# A nanobody against a HEPN domain helical face

A surface that mixes exposed hydrocarbon with charges of both signs asks a binder to cover the greasy parts without stranding a charge. The site on this HEPN domain-containing protein, from the Terrabacteria group, posed that problem to a nanobody. Every structure here was computed, as was every verdict on whether a mutation helped, hurt or left binding alone.

Target: MALPPEEVVTTAVCFHCQQFVEKALKAFLVFHSADFPRTHNLEYLKELCARIDADFTSLDVEPLELYAVEIRYPGDYPIPMVEEAAECLKITEVIREFIEQKLGVSFESV

Starting nanobody: QVQLVESGGGLVQVGGSLRLSCVVSGSPVISSYLGWYRQAPGKRREMVADITSNGLSLYAGSVKGRFTISRDNAKKTSYLQMNNVKPEDTGVYYCRLLSPRAYWGQGTQVTVSS

Predicted complex (target, then binder):
């Protein structure tokens, strides 16, 4: 049985948030000419950024880690509630502004 | 060391008003959400209101039109004006700063009596 429409939307929101934060962390590393492996692990990318700028230790990427892969089967991952998806958006917006300020640029919206 | 100190909680009669305050110390509040969550006994903590440093506010549907959130970035303070309170508003109210990490206050009790 397919997921209810609300659950499809919340899943997509959280996945998109994870993808945006991953790209933003990689953009910071590229800006500083730092090398990094191909990975979706946000905590690892954050750690690499923190080696350049210790302020990154304050980032909380844990709520987004679960959404690093496409969900293929119901029950493989928790389905985010509307409130959880809203939190993912808030976390993502705060991280975006943090990184934009560090780089002096403006990212496009996700 | 980041600290969030709530004040203004207490007993209020149905239909009455109460104003909560939260003062943040030890952290900048720029590029943040600064908001209010509540928890009633036996229920999970829920968002009541949240506000960005640029003044964009968000409300739970159950409080829209009755509660107003505001912030003063210079004072590092958030305010929750609770009007026309209902018994369902009873609970512990927590201040939260998301910047970028989440920080929580110890909570302040609000009790709505009939």
């Amino acid at each position: 049985m397919a997921l209810p429409p609300e659950e499809v939307v919340t899943t997509a929101v959280c996945f998109h948030c994870q993808q945006f934060v991953e790209k933003a962390l990689k953009a910071f590393l590229v800006f500083h000419s730092a090398d990094f492996p191909r990975t979706h692990n946000l905590e690892y990318l954050k750690e690499l950024c923190a080696r350049i700028d210790a302020d990154f230790t304050s980032l909380d990427v844990e709520p987004l880690e679960l959404y690093a892969v496409e969900i293929r089967y119901p029950g493989d991952y928790p389905i985010p509630m509307v409130e959880e998806a809203a939190e993912c958006l808030k976390i993502t917006e705060v991280i975006r502004e943090f990184i934009e300020q560090k780089l002096g640029v403006s990212f496009e919206s996700v | 060391q980041v600290q969030l100190v709530e004040s203004g909680g207490g007993l209020v009669q149905v239909g009455g008003s109460l104003r909560l305050s939260c003062v943040v110390s030890g952290s900048p509040v720029i590029s943040s959400y600064l908001g209010w969550y509540r928890q009633a006994p036996g229920k999970r903590r829920e968002m009541v209101a949240d506000i960005t440093s640029n003044g964009l506010s968000l409300y739970a549907g159950s409080v829209k039109g009755r509660f107003t959130i505001s912030r003063d970035n210079a004072k590092k303070t958030s305010y929750l004006q609770m009007n026309n309170v209902k018994p369902e508003d009873t609970g512990v109210y927590y201040c939260r700063l998301l910047s970028p990490r989440a920080y929580w206050g110890q909570g302040t009790q609000v009790t709505v009596s009939s």

Numbering runs sequentially along each chain, without an antibody scheme. Each candidate was made from, and compared with, the parent, meaning the best design so far.

## CDR3 and the neighbouring charges

The first candidate carried P100L in CDR3, where the proline had rested against target L59, V94 and F98. Following this mutation, the binder was predicted to bind much more tightly, and it became the parent. L100 packed against target S58, L59 and F98 and made a backbone-to-backbone hydrogen bond with target D60. Leucine probably suited the hydrophobic patch while freeing a backbone that proline had constrained. Binder Y37 lost its hydrogen bond to target E87, and binder L98 its contact with target V94.

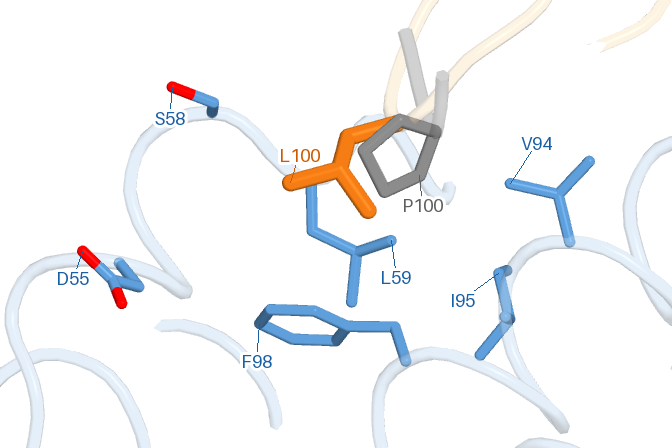
P100L near target S58, L59, V94 and F98, with the old side chain gray, the new one orange and target residues blue. The close-ups each come from a single predicted structure, whose polar contacts are dashed; some don't hold up in repeat predictions, and the text doesn't count them.

Y33E and L100K replaced the new leucine and a CDR1 tyrosine that lay against target K90, E93 and V94, hydrogen-bonding to E93. Binding-wise, the variant was predicted to be badly impaired. No reliable pose emerged, perhaps because both mutations put charges against hydrocarbon.

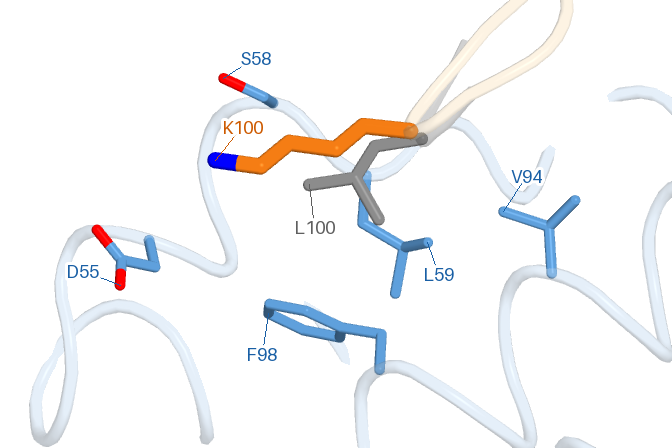
L100K, overlaid on the parent's pose, near target L59, V94 and F98.

D50E lengthened a CDR2 side chain salt-bridged to target K90, while L98K replaced a CDR3 leucine touching target K90 and I91. The pair was predicted to weaken binding severely, and the model could not place the nanobody with confidence. A lysine beside target K90 may have been repelled, though D50E could also have contributed.

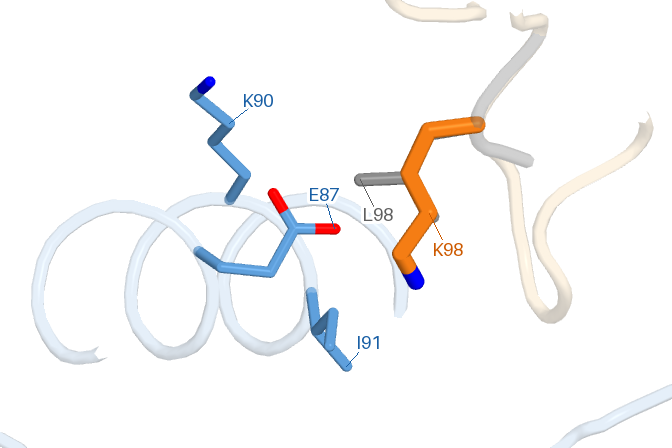
L98K, overlaid on the parent's pose, near target E87, K90 and I91.

L98I altered the same leucine, and R101E reversed a CDR3 charge that grazed target S58 and D60. Compared with the parent, this candidate was predicted to have much lower affinity. The pose changed, with I98 against target P37, T39 and Y44 and E101 just reaching T39 and V69. Altered branching or repulsion from target D60 might have disfavored the original site.

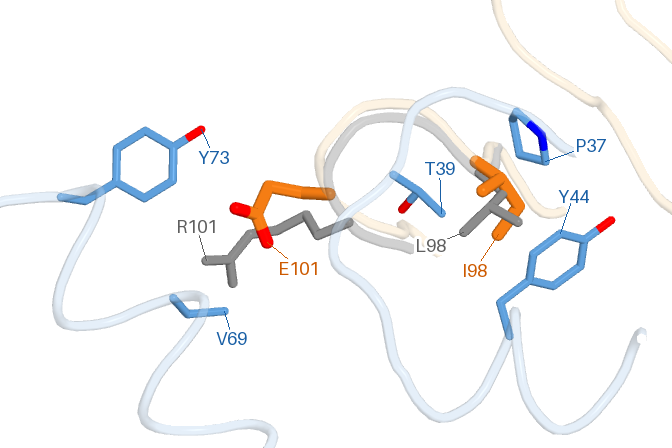
L98I and R101E near target P37, T39, Y44 and V69, with the parent overlaid on the new pose.

S99W and R101V changed two lightly engaged CDR3 residues, the serine brushing target V94 and the arginine target S58 and D60. With these mutations, the binder was expected to bind far less tightly. Its placement was uncertain, and such faint original contacts did not explain the loss.

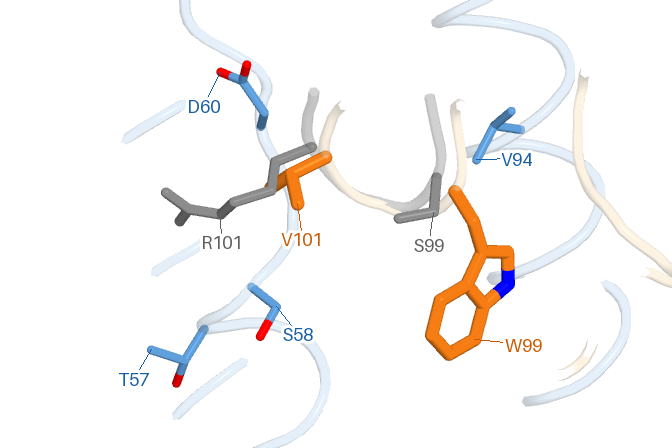
S99W and R101V near target S58, D60 and V94.

R96E reversed a CDR3 arginine that formed a salt bridge with target E87 and lay near K90. It came with L100V, which shortened the leucine on target L59 and F98. Predicted binding was heavily impaired, with no dependable pose. Glutamate would have faced a like charge at E87, and valine may have lacked reach.

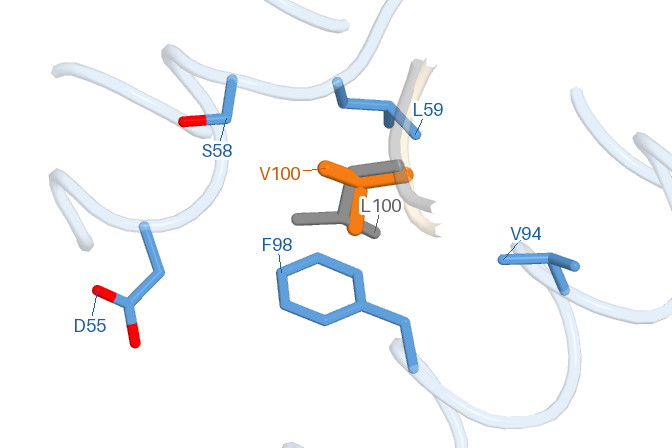
L100V, overlaid on the parent's pose, near target S58, L59 and F98.

## CDR2 and the CDR3 loop

L58E changed a CDR2 leucine that only skimmed target K90, and A102T a CDR3 alanine without a steady contact. This pair was predicted to improve binding, and both mutations entered the parent. Binder E58 formed a salt bridge with target K90, while T102 just reached target E87. The added charge pair was the likelier cause, although neither mutation was tested alone.

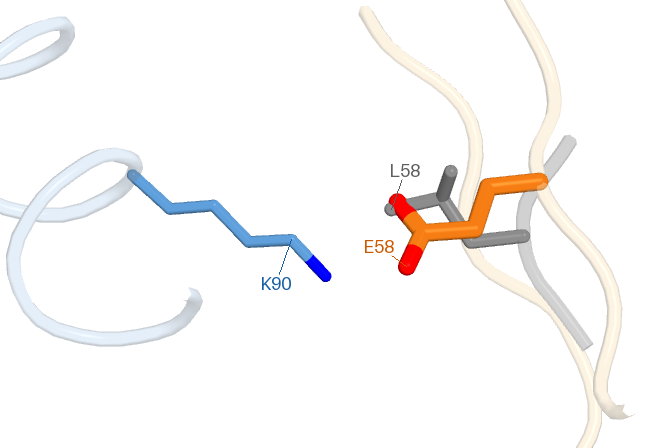
L58E beside target K90.

L100F put an aromatic ring in place of the leucine against target S58, L59 and F98. Relative to the parent, it was predicted to reduce affinity sharply. No trustworthy pose was found, suggesting that this spot required a particular shape as well as hydrophobicity.

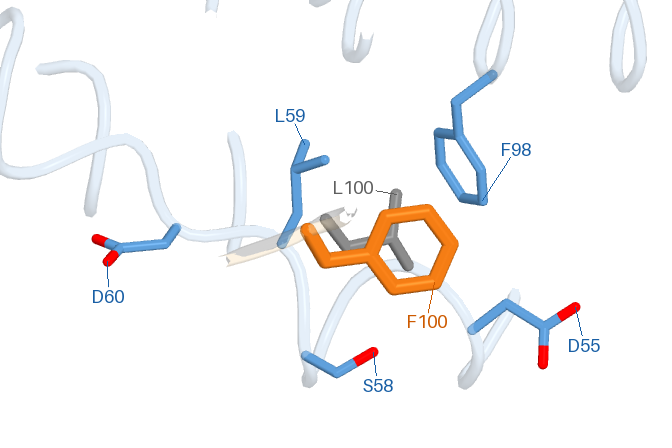
L100F near target S58, L59, D60 and F98.

S57A removed a CDR2 hydroxyl that had no lasting target contact. Afterwards the binder was predicted to bind about as tightly as the parent, which was retained. Alanine made no steady contact either, consistent with a position outside the interface.

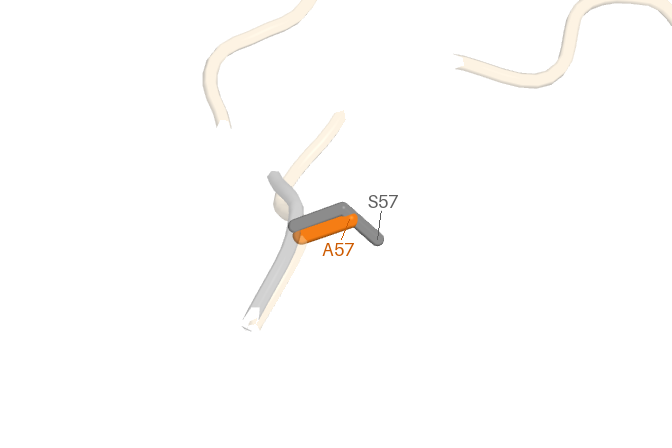
S57A, with no target residue close enough to draw.

R96W and R101M removed two arginines, the first paired with target E87 and the second now resting on target D60. In binding terms, the variant was computed to be much poorer. W96 only grazed target K90, and M101 target S58 and D60, although binder L98 regained target V94. Losing positive charge beside two acids, including the salt bridge, was a plausible cause.

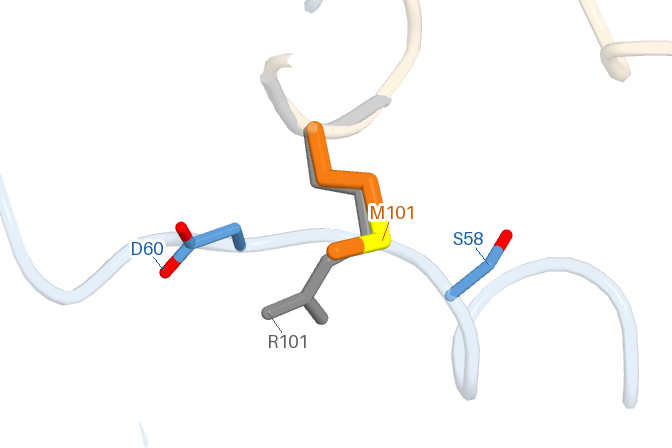
R101M near target S58 and D60.

L98W and S99M enlarged the leucine on target K90 and I91 and the serine near target V94. Together they were predicted to impair binding severely. The model settled on no convincing pose, possibly because the extra bulk crowded the target helix.

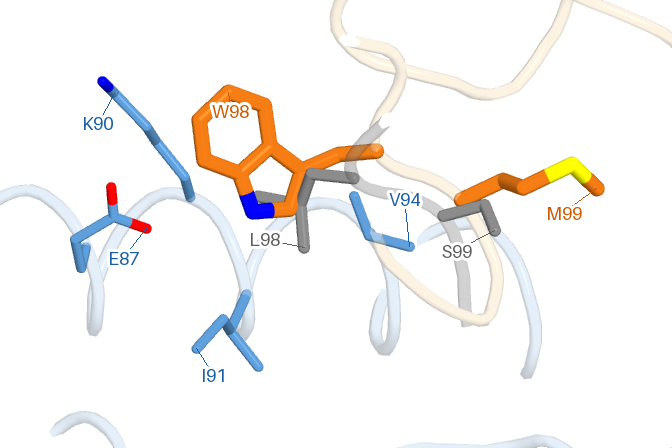
L98W and S99M near target E87, K90, I91 and V94.

R101Y changed only the arginine lying against target D60. Compared with the parent, it was predicted to lower affinity greatly. Tyrosine still packed against D60, so the contacts did not explain the drop. A favorable positive charge near that acid would fit all the mutations tried here, but remained an inference.

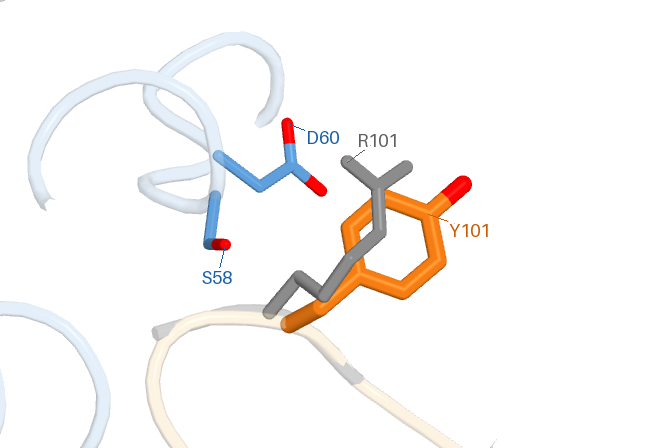
R101Y near target S58 and D60.

## CDR1 and the hydrophobic centre

S31Q replaced a CDR1 serine that touched and hydrogen-bonded to target E97, and Y33M the tyrosine then covering target K90 and V94. Following these mutations, the binder was predicted to bind much less tightly. Q31 merely brushed target V94, E97 and Q101, and M33 kept only K90. Binder E58 lost its salt bridge, and gains elsewhere, including a hydrogen bond from binder S53 to target E97, apparently failed to compensate.

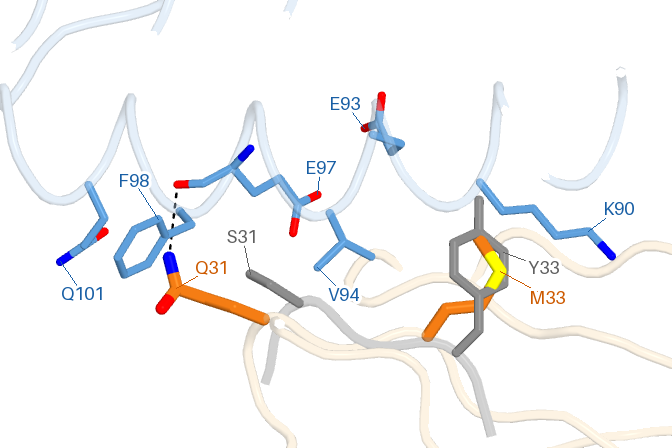
S31Q and Y33M near target K90, E93, V94 and E97.

S31L replaced that same hydrogen-bonding serine, and S99D the serine at the edge of target V94. Binding was predicted to be improved, and the candidate became the parent. L31 had no steady contact and D99 still only brushed V94. However, binder V29 now packed against target D55 and F98, and binder I30 against target E97. Binder L100 lost target S58, and binder R101 its packing on target D60. CDR1 had probably resettled to bury more hydrocarbon, though neither mutation could be credited alone.

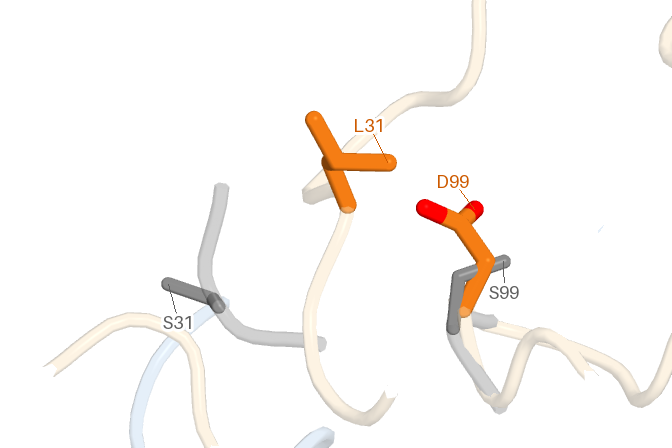
S31L and S99D, with the previous parent overlaid on the new pose and no target residue close enough to draw.

I30Y and L98F introduced rings where isoleucine had met target E97 and F98, and leucine target K90, I91 and V94. The combination was predicted to damage binding heavily. The pose became unreliable, perhaps because one or both rings fitted poorly.

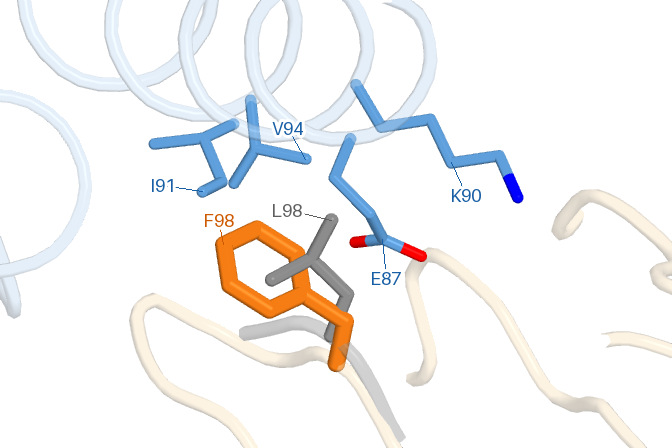
L98F near target E87, K90, I91 and V94.

V29S and I30S made two CDR1 residues small and polar; both had touched target F98, with the valine also on D55 and the isoleucine on E97. Against the parent, they were predicted to reduce affinity. Neither serine held a contact, and binder S32 left target V94, although binder L100 regained target S58. Less hydrophobic cover over F98 was the likely cost.

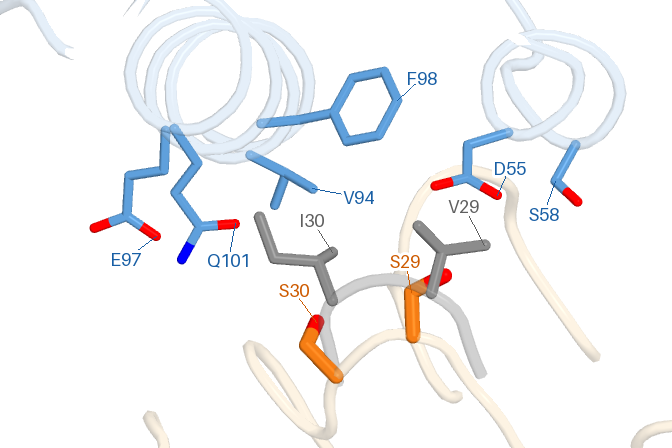
V29S and I30S near target D55, E97 and F98.

I30S then removed the same isoleucine alongside S53T, at a CDR2 serine with no steady contact. With this pair, the binder was expected to bind less tightly. Neither new residue engaged the target, and binder V29 slipped off target D55. The shared I30S suggested that the isoleucine mattered, though it was never changed alone.

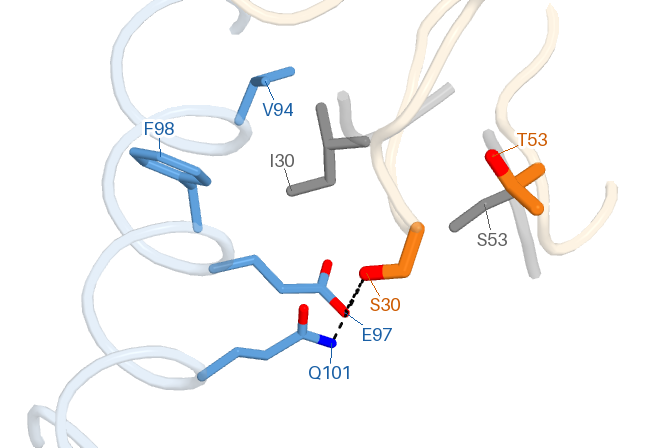
I30S and S53T, with target V94, E97, F98 and Q101.

L98Y and L100V replaced both CDR3 leucines, one on target K90, I91 and V94, the other on L59 and F98. Binding-wise, the variant was predicted to be far worse, with no credible pose. Both positions seemed sensitive to shape, but their effects could not be separated here.

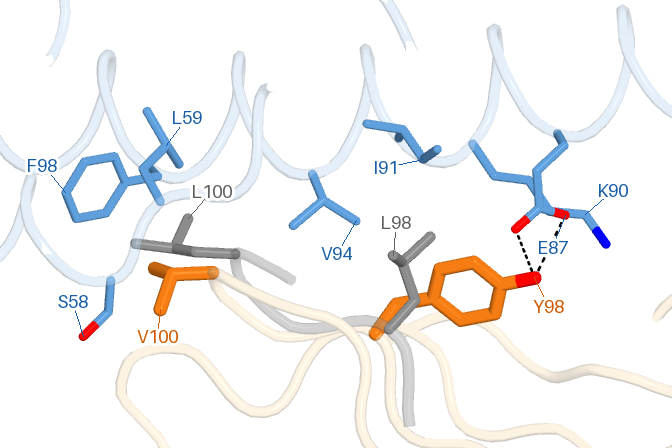
L98Y and L100V near target L59, K90, I91, V94 and F98.

## The whole interface

The best design combined P100L, L58E, A102T, S31L and S99D. It was predicted to bind far better than the starting nanobody, with a confidently modelled interface.

Final nanobody: QVQLVESGGGLVQVGGSLRLSCVVSGSPVILSYLGWYRQAPGKRREMVADITSNGLSEYAGSVKGRFTISRDNAKKTSYLQMNNVKPEDTGVYYCRLLDLRTYWGQGTQVTVSS

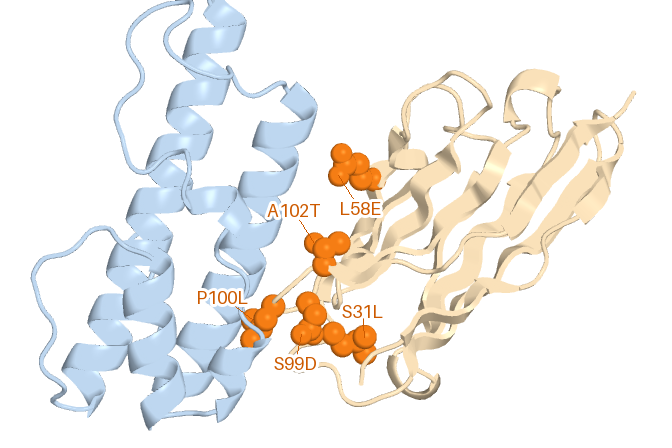
The final complex, with the target pale blue, the binder pale orange and side chains that differ from the start as orange spheres.

## What the target wants

The predictions favored aliphatic side chains over the target's hydrophobic patch. Leucine at binder 100 had the clearest support, covering target L59 and F98 while its backbone bonded to D60. Binder L98 covered target K90, I91 and V94, and binder V29 and I30 closed over F98, with binder S32 and Y33 on V94.

Around that core, they favored complementary charges: acids at binder 50 and 58 for target K90, and arginine at 96 for target E87. Arginine was also preferred at binder 101, despite its weak final contact.

They disfavored phenylalanine at binder 100 and tyrosine at 101. On the less direct evidence of paired mutations, they also argued against replacing Y33 or R96, putting lysine or valine at 100, placing charge, rings or different branching at 98, and shrinking 29 or 30 to serine.